The target is the cytochrome b6-f complex iron-sulfur subunit from Mucispirillum schaedleri, or possibly one domain of it.

Target sequence: MQVLLSKLKRRSLLKLLWLAPFAALYKYLIPKVKKENFISVPLAALPFKGAYLIKDKHTGIIKNNEGIKVFSISCTHLGCVLNVENDKFICPCHGSVFDLEGSVLKGPALKPLKHLEYKIENENIIVYI

The site combines helical residues Leu43 and Ala44, a loop bearing Phe48, and strands and loops spanning Lys63 to Lys69 and Tyr118 to Glu123. It offers hydrophobic side chains interspersed with charged ones.

The binder is a 118-residue nanobody, numbered sequentially rather than by an antibody scheme.

Starting sequence: QVQLVETGGGLVQPGGSLKLSCAASGSISNIALVGWYRQAPGKQRELVATMTSAGNAQSEDSVKGRFTISRDNAKNTVYLQMNSLKPEDTAVYYCNAIPYSDPGGPYWGQGTQVTVSS

The two are predicted to dock like this:
């Protein structure tokens, strides 16, 4: 029993030692891809309340009763660019409907809209896509 | 850890005035965008006023001319001066803030009660 446990423990330690250089090398070899893909919109361009759409970047900035939220306006069904009508996102392709919180109101889409990260710098909202 | 603290609420007669304060503490060093919101019992929260650090102010039509948003950058504090108060202004008032150096969404306070009654 003790000899078997000693052999197993030693083999496990040797396996961990071999994995440690690969884990460290993996960390150094993973390229930190600097995403240069972002959108900068002046805060003054946002409406007091409602949606500001950047359709060629598939991005919607929503200023609502919960503050500022940013969504991808690619429909979660097949990726068509959404429109905004009557305080809802409307997919022109297959008629999916989302509320301005990104939740599905009407299919065929089944998943909510993707949230995008943002920050504010120098009187601009910067959205990461 | 970031906290927003609203103060200045209370009971006031119609036609009276209150000045609300929203102070940021913790890791937030500058407020880039602030908003004042209010929620009456049984109603959805509504946006009342916003201000950027550049001083661009916007407000809901129903409060224009009565409410004035201002800020003190040295104290990281935003104010809402409320004049000519009406019973319809009765609500819990919340501030939110988005600092320059912090990614993502707004920070919220716990709110301060404003009651306008005869």
């Amino acid at each position: 029993m003790q000899v078997l446990l000693s052999k197993l423990k030693r083999r496990s330690l040797l396996k961990l030692l071999w994995l440690a250089p690969f884990a460290a090398l993996y960390k150094y070899l993973i390229p930190k891809v600097k995403k240069e893909n972002f959108i900068s919109v002046p805060l003054a361009a946002l409406p007091f309340k409602g949606a500001y759409l950047i359709k060629d970047k598939h991005t919607g900035i929503i200023k609502n009763n919960e503050g500022i939220k940013v969504f991808s306006i690619s429909c979660t069904h097949l990726g068509c660019v959404l429109n905004v009508e009557n305080d809802k996102f409307i997919c022109p392709c297959h008629g999916s409907v989302f509320d301005l919180e990104g939740s599905v109101l009407k299919g065929p889409a089944l998943k909510p809209l993707k949230h995008l990260e943002y920050k504010i710098e120098n009187e601009n909202i910067i959205v990461y896509i | 850890q970031v906290q927003l603290v609203e103060t200045g609420g209370g009971l006031v007669q119609p036609g009276g005035s209150l000045k609300l304060s929203c102070a940021a503490s913790g890791s937030i060093s500058n407020i880039a965008l602030v908003g004042w919101y209010r929620q009456a019992p049984g109603k959805q929260r509504e946006l009342v006023a916003t201000m950027t650090s550049a001083g661009n102010a916007q407000s809901e039509d129903s409060v224009k001319g009565r409410f004035t948003i201002s800020r003190d950058n040295a104290k990281n504090t935003v104010y809402l001066q409320m004049n000519s108060l009406k019973p319809e202004d009765t609500a819990v008032y919340y501030c939110n803030a988005i600092p320059y150096s912090d990614p993502g969404g707004p920070y919220w306070g716990q709110g301060t009660q404003v009651t306008v009654s005869s």

All structures and rankings here come from computation, and no affinity has been measured. Each design is made from, and compared with, the best so far, called the baseline. Changes always refer to the binder.

## Design 1: L33T

L33T ranks worse. In the baseline, Leu33 of CDR1 rests against the target's Ile68 and Ile120, whereas the variant has no reliably predicted binding arrangement. Threonine is shorter and more polar, so it probably covers this hydrophobic patch less well.

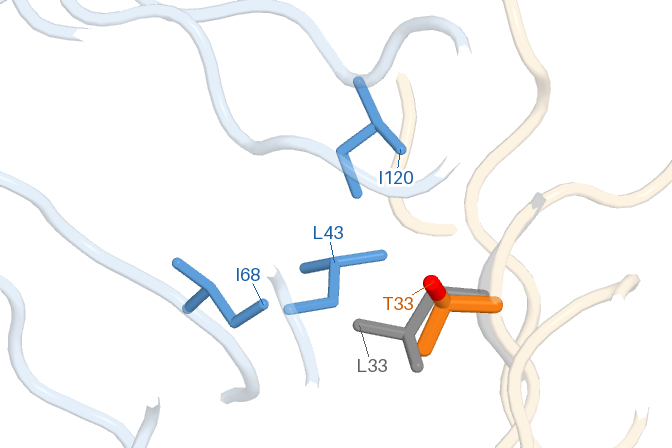
L33T near target Leu43, Ile68 and Ile120, with the old side chain gray, the new one orange and target residues blue. Throughout, dashed lines are the polar contacts of just the one model drawn; the description keeps to bonds found in a majority of the models.

## Design 2: A54K + P103W

With A54K + P103W, the rank is about the same. In CDR2, Lys54 preserves alanine's packing and backbone hydrogen bond with target Glu123. In CDR3, Pro103 has no lasting contact, but Trp103 reaches the target's Glu117, Tyr118, Lys119 and Tyr128, and binder Ser101 gains a hydrogen bond to target Glu121. A larger contact surface does not necessarily improve a design, and neither change is kept.

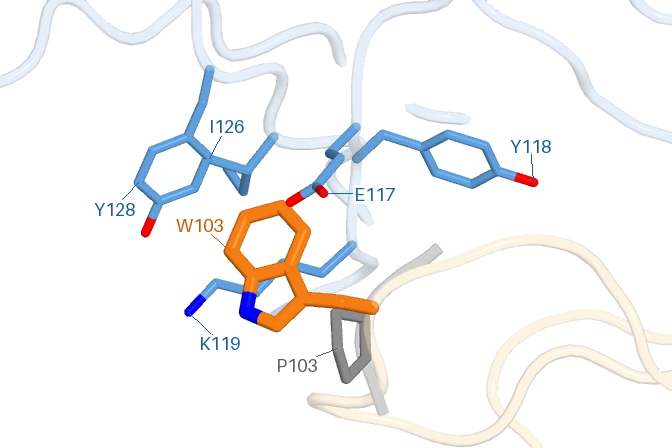
P103W beside target Glu117, Tyr118, Lys119, Ile126 and Tyr128.

## Design 3: T52A + Y100F

T52A + Y100F leaves the ranking essentially unchanged. Both changes remove a hydroxyl group, and with it a hydrogen bond to target Glu123. Ala52 in CDR2 also loses threonine's contact with target Leu43, while Phe100 in CDR3 keeps target Glu121 but loses Ile120. These interactions appear dispensable here, perhaps because binder Ser53 and Ala54 can also bond to Glu123.

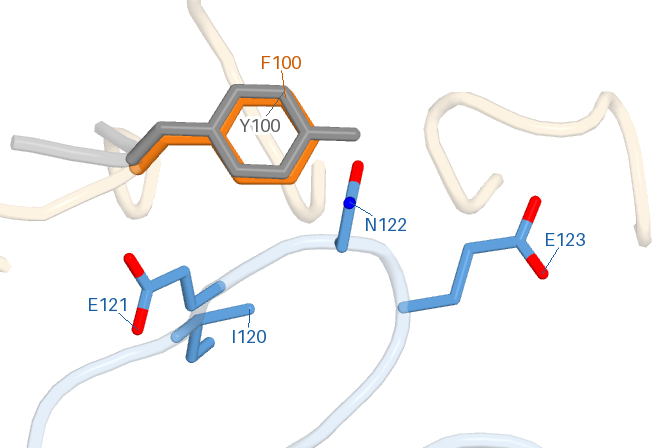
Y100F with target Ile120, Glu121, Asn122 and Glu123.

## Design 4: N56Y

N56Y ranks level with the baseline. Asn56 of CDR2 makes no persistent contact, and the larger tyrosine extends to target Ala44. A lone methyl group offers the ring little surface, which may explain the lack of benefit.

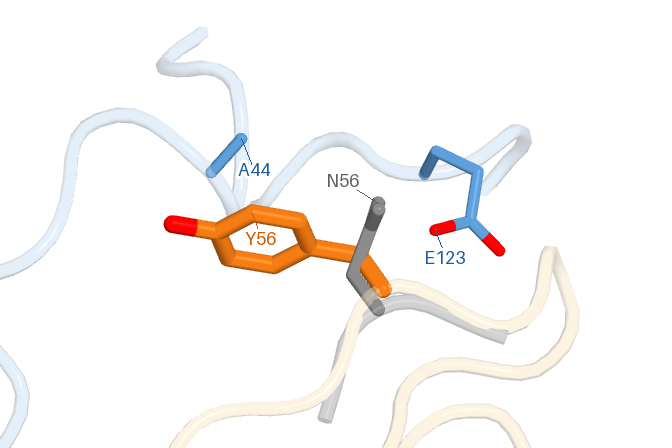
N56Y near target Ala44 and Glu123.

## Design 5: Q58I + P106F

The pair Q58I + P106F ranks worse. Gln58 of CDR2 originally lies against target Phe48 and hydrogen-bonds to Lys63, while Pro106 of CDR3 only grazes target Glu66 and Tyr118. The variant cannot be placed on the target with confidence. Either the branched isoleucine or the bulky phenylalanine could be responsible.

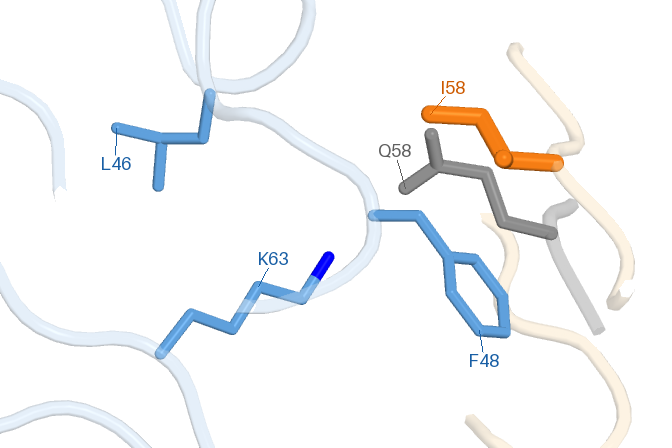
Q58I among target Leu46, Phe48 and Lys63.

## Design 6: N56V + G104A

No appreciable difference in rank follows N56V + G104A. Neither position 56 in CDR2 nor 104 in CDR3 holds a contact before or after, so the added hydrophobic groups apparently find nothing to cover.

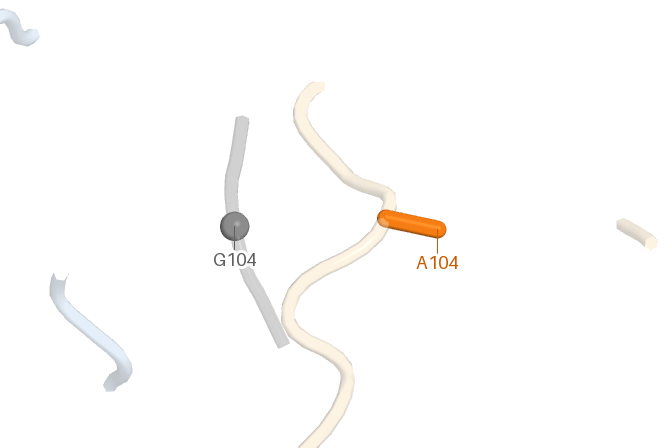
G104A, with the old binder overlaid on the new pose and no target residue near enough to draw.

## Design 7: Q58S

Q58S alone ranks worse, and its placement on the target becomes uncertain. Serine can form hydrogen bonds, but is probably too short to replace glutamine's contacts with target Phe48 and Lys63. This single change shows that position 58 matters in its own right.

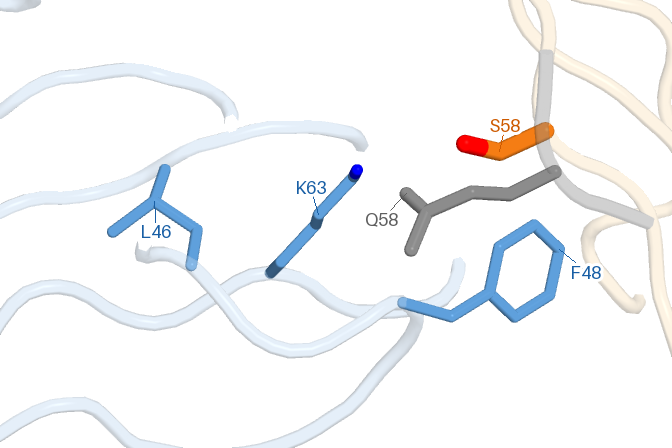
Q58S with target Leu46, Phe48 and Lys63.

## Design 8: G104L

G104L makes little difference to the ranking. Like the glycine it replaces, this CDR3 leucine has no sustained contact with the target, so its extra hydrophobic surface goes unused.

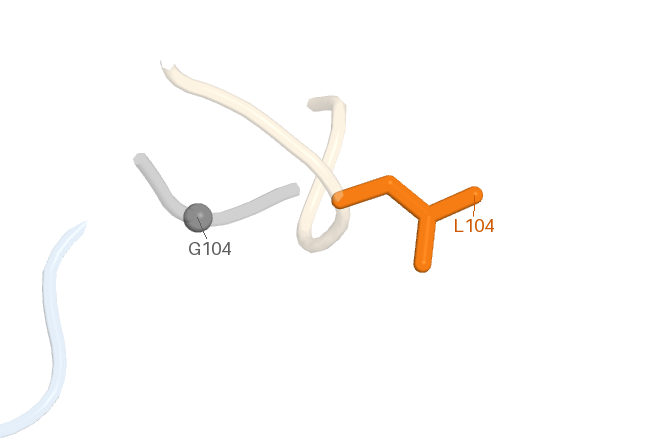
G104L, with the old binder superimposed on the new pose and no target residue within drawing range.

## Design 9: A32W + Q58Y

A32W + Q58Y ranks worse. Ala32 of CDR1 sits against target Ile120 in the baseline, and Gln58 engages target Phe48 and Lys63. With large rings at both positions, no dependable pose emerges. Crowding is a plausible cause, although the two changes cannot be judged separately.

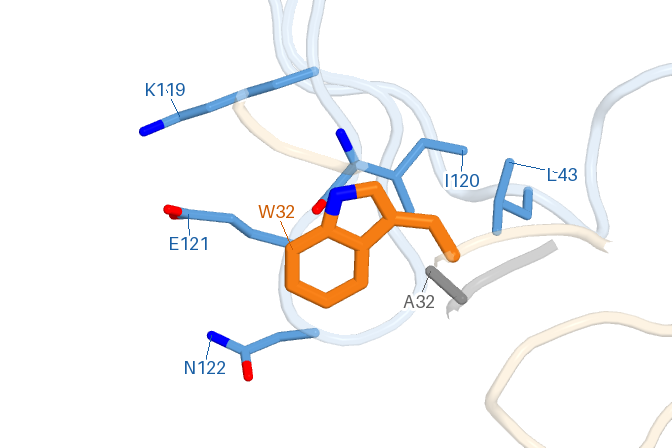
A32W, with the variant overlaid on the earlier pose, beside target Leu43, Lys119, Ile120, Glu121 and Asn122.

## Design 10: G104Y

The rank stays about the same with G104Y. Even tyrosine, with its broad ring and hydroxyl group, finds no regular partner on the target from this CDR3 position.

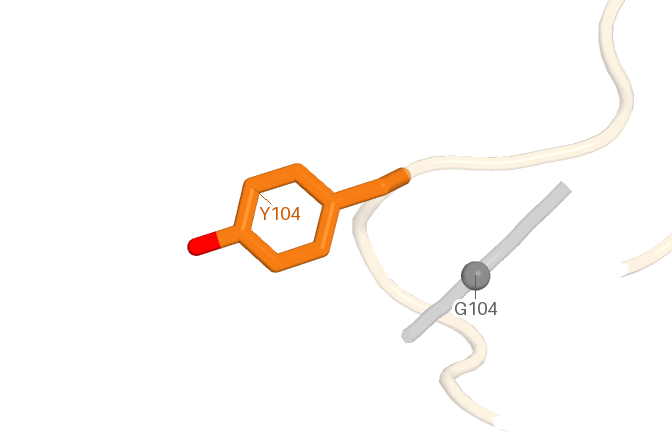
G104Y, with the old binder laid over the new pose and no target residue close enough to show.

## Design 11: G104N

G104N also ranks alongside the baseline, and asparagine makes no more contact than glycine. Small, aliphatic, aromatic and polar replacements have now behaved alike, suggesting that side chains at 104 stay clear of the interface in this pose.

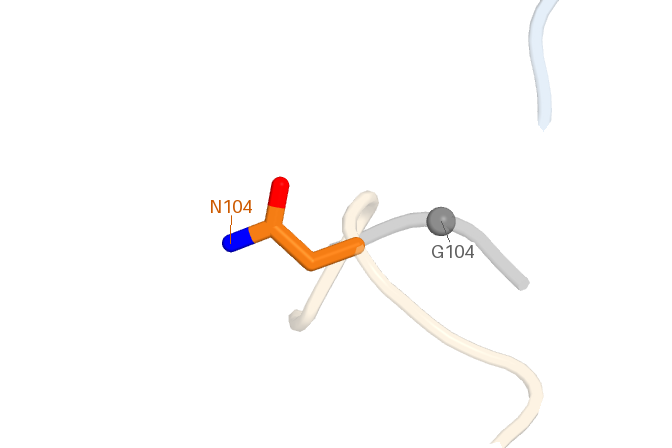
G104N, with the old binder aligned to the new pose and no target residue nearby to display.

## Design 12: S53R + Q58M

S53R + Q58M produces a similar rank. In CDR2, Ser53's hydrogen bond to target Glu123 gives way to a glancing contact from arginine, despite the opposite charges. Met58 loses the bond to target Lys63 but still lies against Phe48.

Methionine resembles glutamine in length and flexibility, unlike serine, isoleucine or tyrosine. Reaching Phe48 with a slender side chain may therefore matter more than bonding to Lys63. The starting sequence remains the baseline.

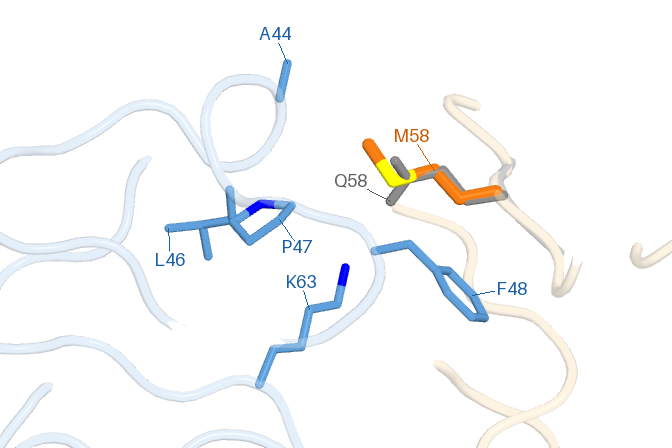
Q58M amid target Ala44, Leu46, Pro47, Phe48 and Lys63.

## Design 13: P106A

P106A ranks far better and becomes the baseline. Where proline only brushed target Glu66 and Tyr118, Ala106 nestles against Glu66, and their backbones form a hydrogen bond. Proline lacks a backbone NH and restricts the chain, so replacing it plausibly lets CDR3 pair with the target. Phenylalanine also supplies an NH, but in design 5 it brought more bulk and was accompanied by Q58I.

The pose shifts as well. Binder Leu33 gains contact with target Lys63, and binder Ile98 with Gly67. Binder Gln58 exchanges its bond to Lys63 for one to the Phe48 backbone, while framework residues Tyr37 and Arg45 release target Asn65. The gain may reflect this wider rearrangement.

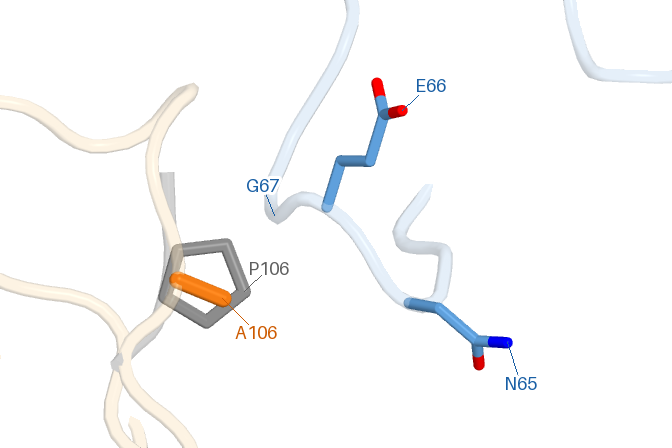
P106A near target Asn65, Glu66 and Gly67, with the old binder overlaid on the new pose.

## Design 14: N56Y + G105N

N56Y + G105N ranks better, and both changes join P106A in the baseline. In the shifted pose, binder Asn56 already touches target Ala44, as does Tyr56. In CDR3, Asn105 retains glycine's backbone hydrogen bond with target Glu66. Meanwhile, binder Gln58 loses its bond to the Phe48 backbone and Ala106 its packing against Glu66.

These contacts do not explain the improvement. N56Y was neutral earlier, but on a different baseline, so neither change can take sole credit.

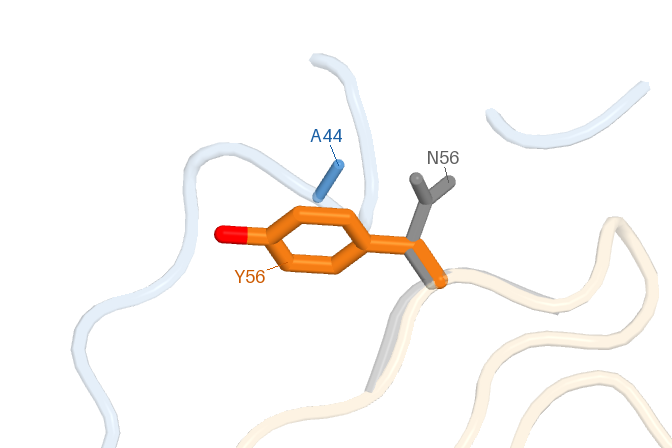
N56Y beside target Ala44.

## Design 15: A54G + P103I

A54G + P103I ranks far worse and is discarded. Gly54 keeps the backbone bond to target Glu123 but loses alanine's packing. Binder Pro103 now contacts target Tyr118 and Ile120 and bonds to the Ile68 backbone; isoleucine preserves all this and also reaches Lys119.

The other losses lie nearby: binder Thr52's bond to Glu123, Ile98's contact with Ile68, and Gly104's backbone bond to Tyr118. Both changes increase backbone freedom and may loosen their loops, though either could dominate. Both positions tolerated replacement in design 2, but with other side chains and before the pose shifted.

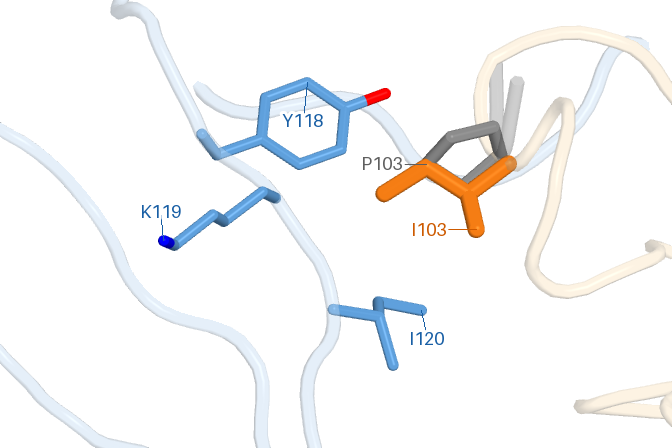
P103I against target Tyr118, Lys119 and Ile120.

## Design 16: N30S + A57T

N30S + A57T has no clear effect on rank and is not retained. Position 30 in CDR1 and position 57 in CDR2 lack stable target contacts with either side chain, consistent with a neutral result.

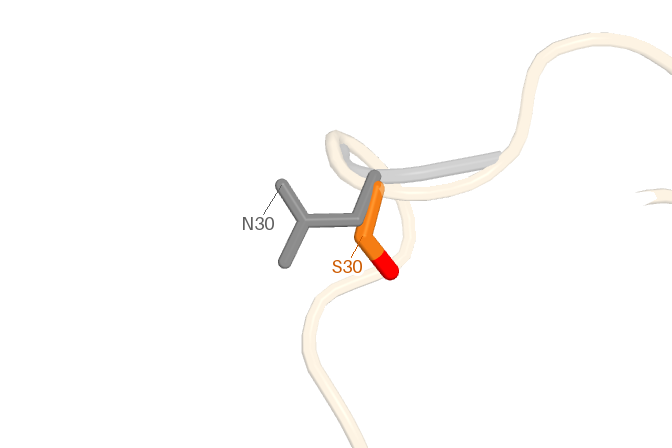
N30S, with no target residue close enough to draw.

## What the target favors

The best design is design 14, carrying N56Y + G105N + P106A. It ranks far better than the start and has a confidently predicted interface.

Final sequence: QVQLVETGGGLVQPGGSLKLSCAASGSISNIALVGWYRQAPGKQRELVATMTSAGYAQSEDSVKGRFTISRDNAKNTVYLQMNSLKPEDTAVYYCNAIPYSDPGNAYWGQGTQVTVSS

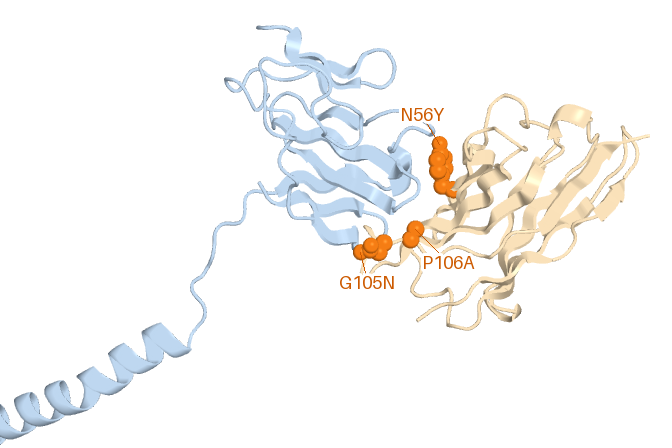
The final complex, with the target pale blue, the binder pale orange and side chains that differ from the start as orange spheres.

The predictions favor a CDR3 whose backbone can bond to the target: Pro103 with Ile68, Gly104 with Lys69 and Tyr118, and Asn105 and Ala106 with Glu66. Alanine in place of proline at 106 is the clearest gain, while Tyr56 and Asn105 are supported as a pair.

Around this segment, the models favor hydrophobic leucine at binder position 33, finally against target Lys63, and a long, unbranched side chain at 58 against Phe48, either glutamine or, on the starting baseline, methionine. Binder Ala32 and Ile98 add packing against Ile120 and Ile68, respectively, and Glu60 forms a salt bridge with target Lys49. Binder Thr52, Ser53, Ala54 and Tyr100 bond to target Glu123, although some of these bonds were expendable in the starting pose.

The predictions argue against short polar replacements at 33 or 58, and against the combinations Q58I + P106F, A32W + Q58Y and especially A54G + P103I. They show no benefit from side chains that miss the target, and even added contacts do not guarantee stronger predicted binding.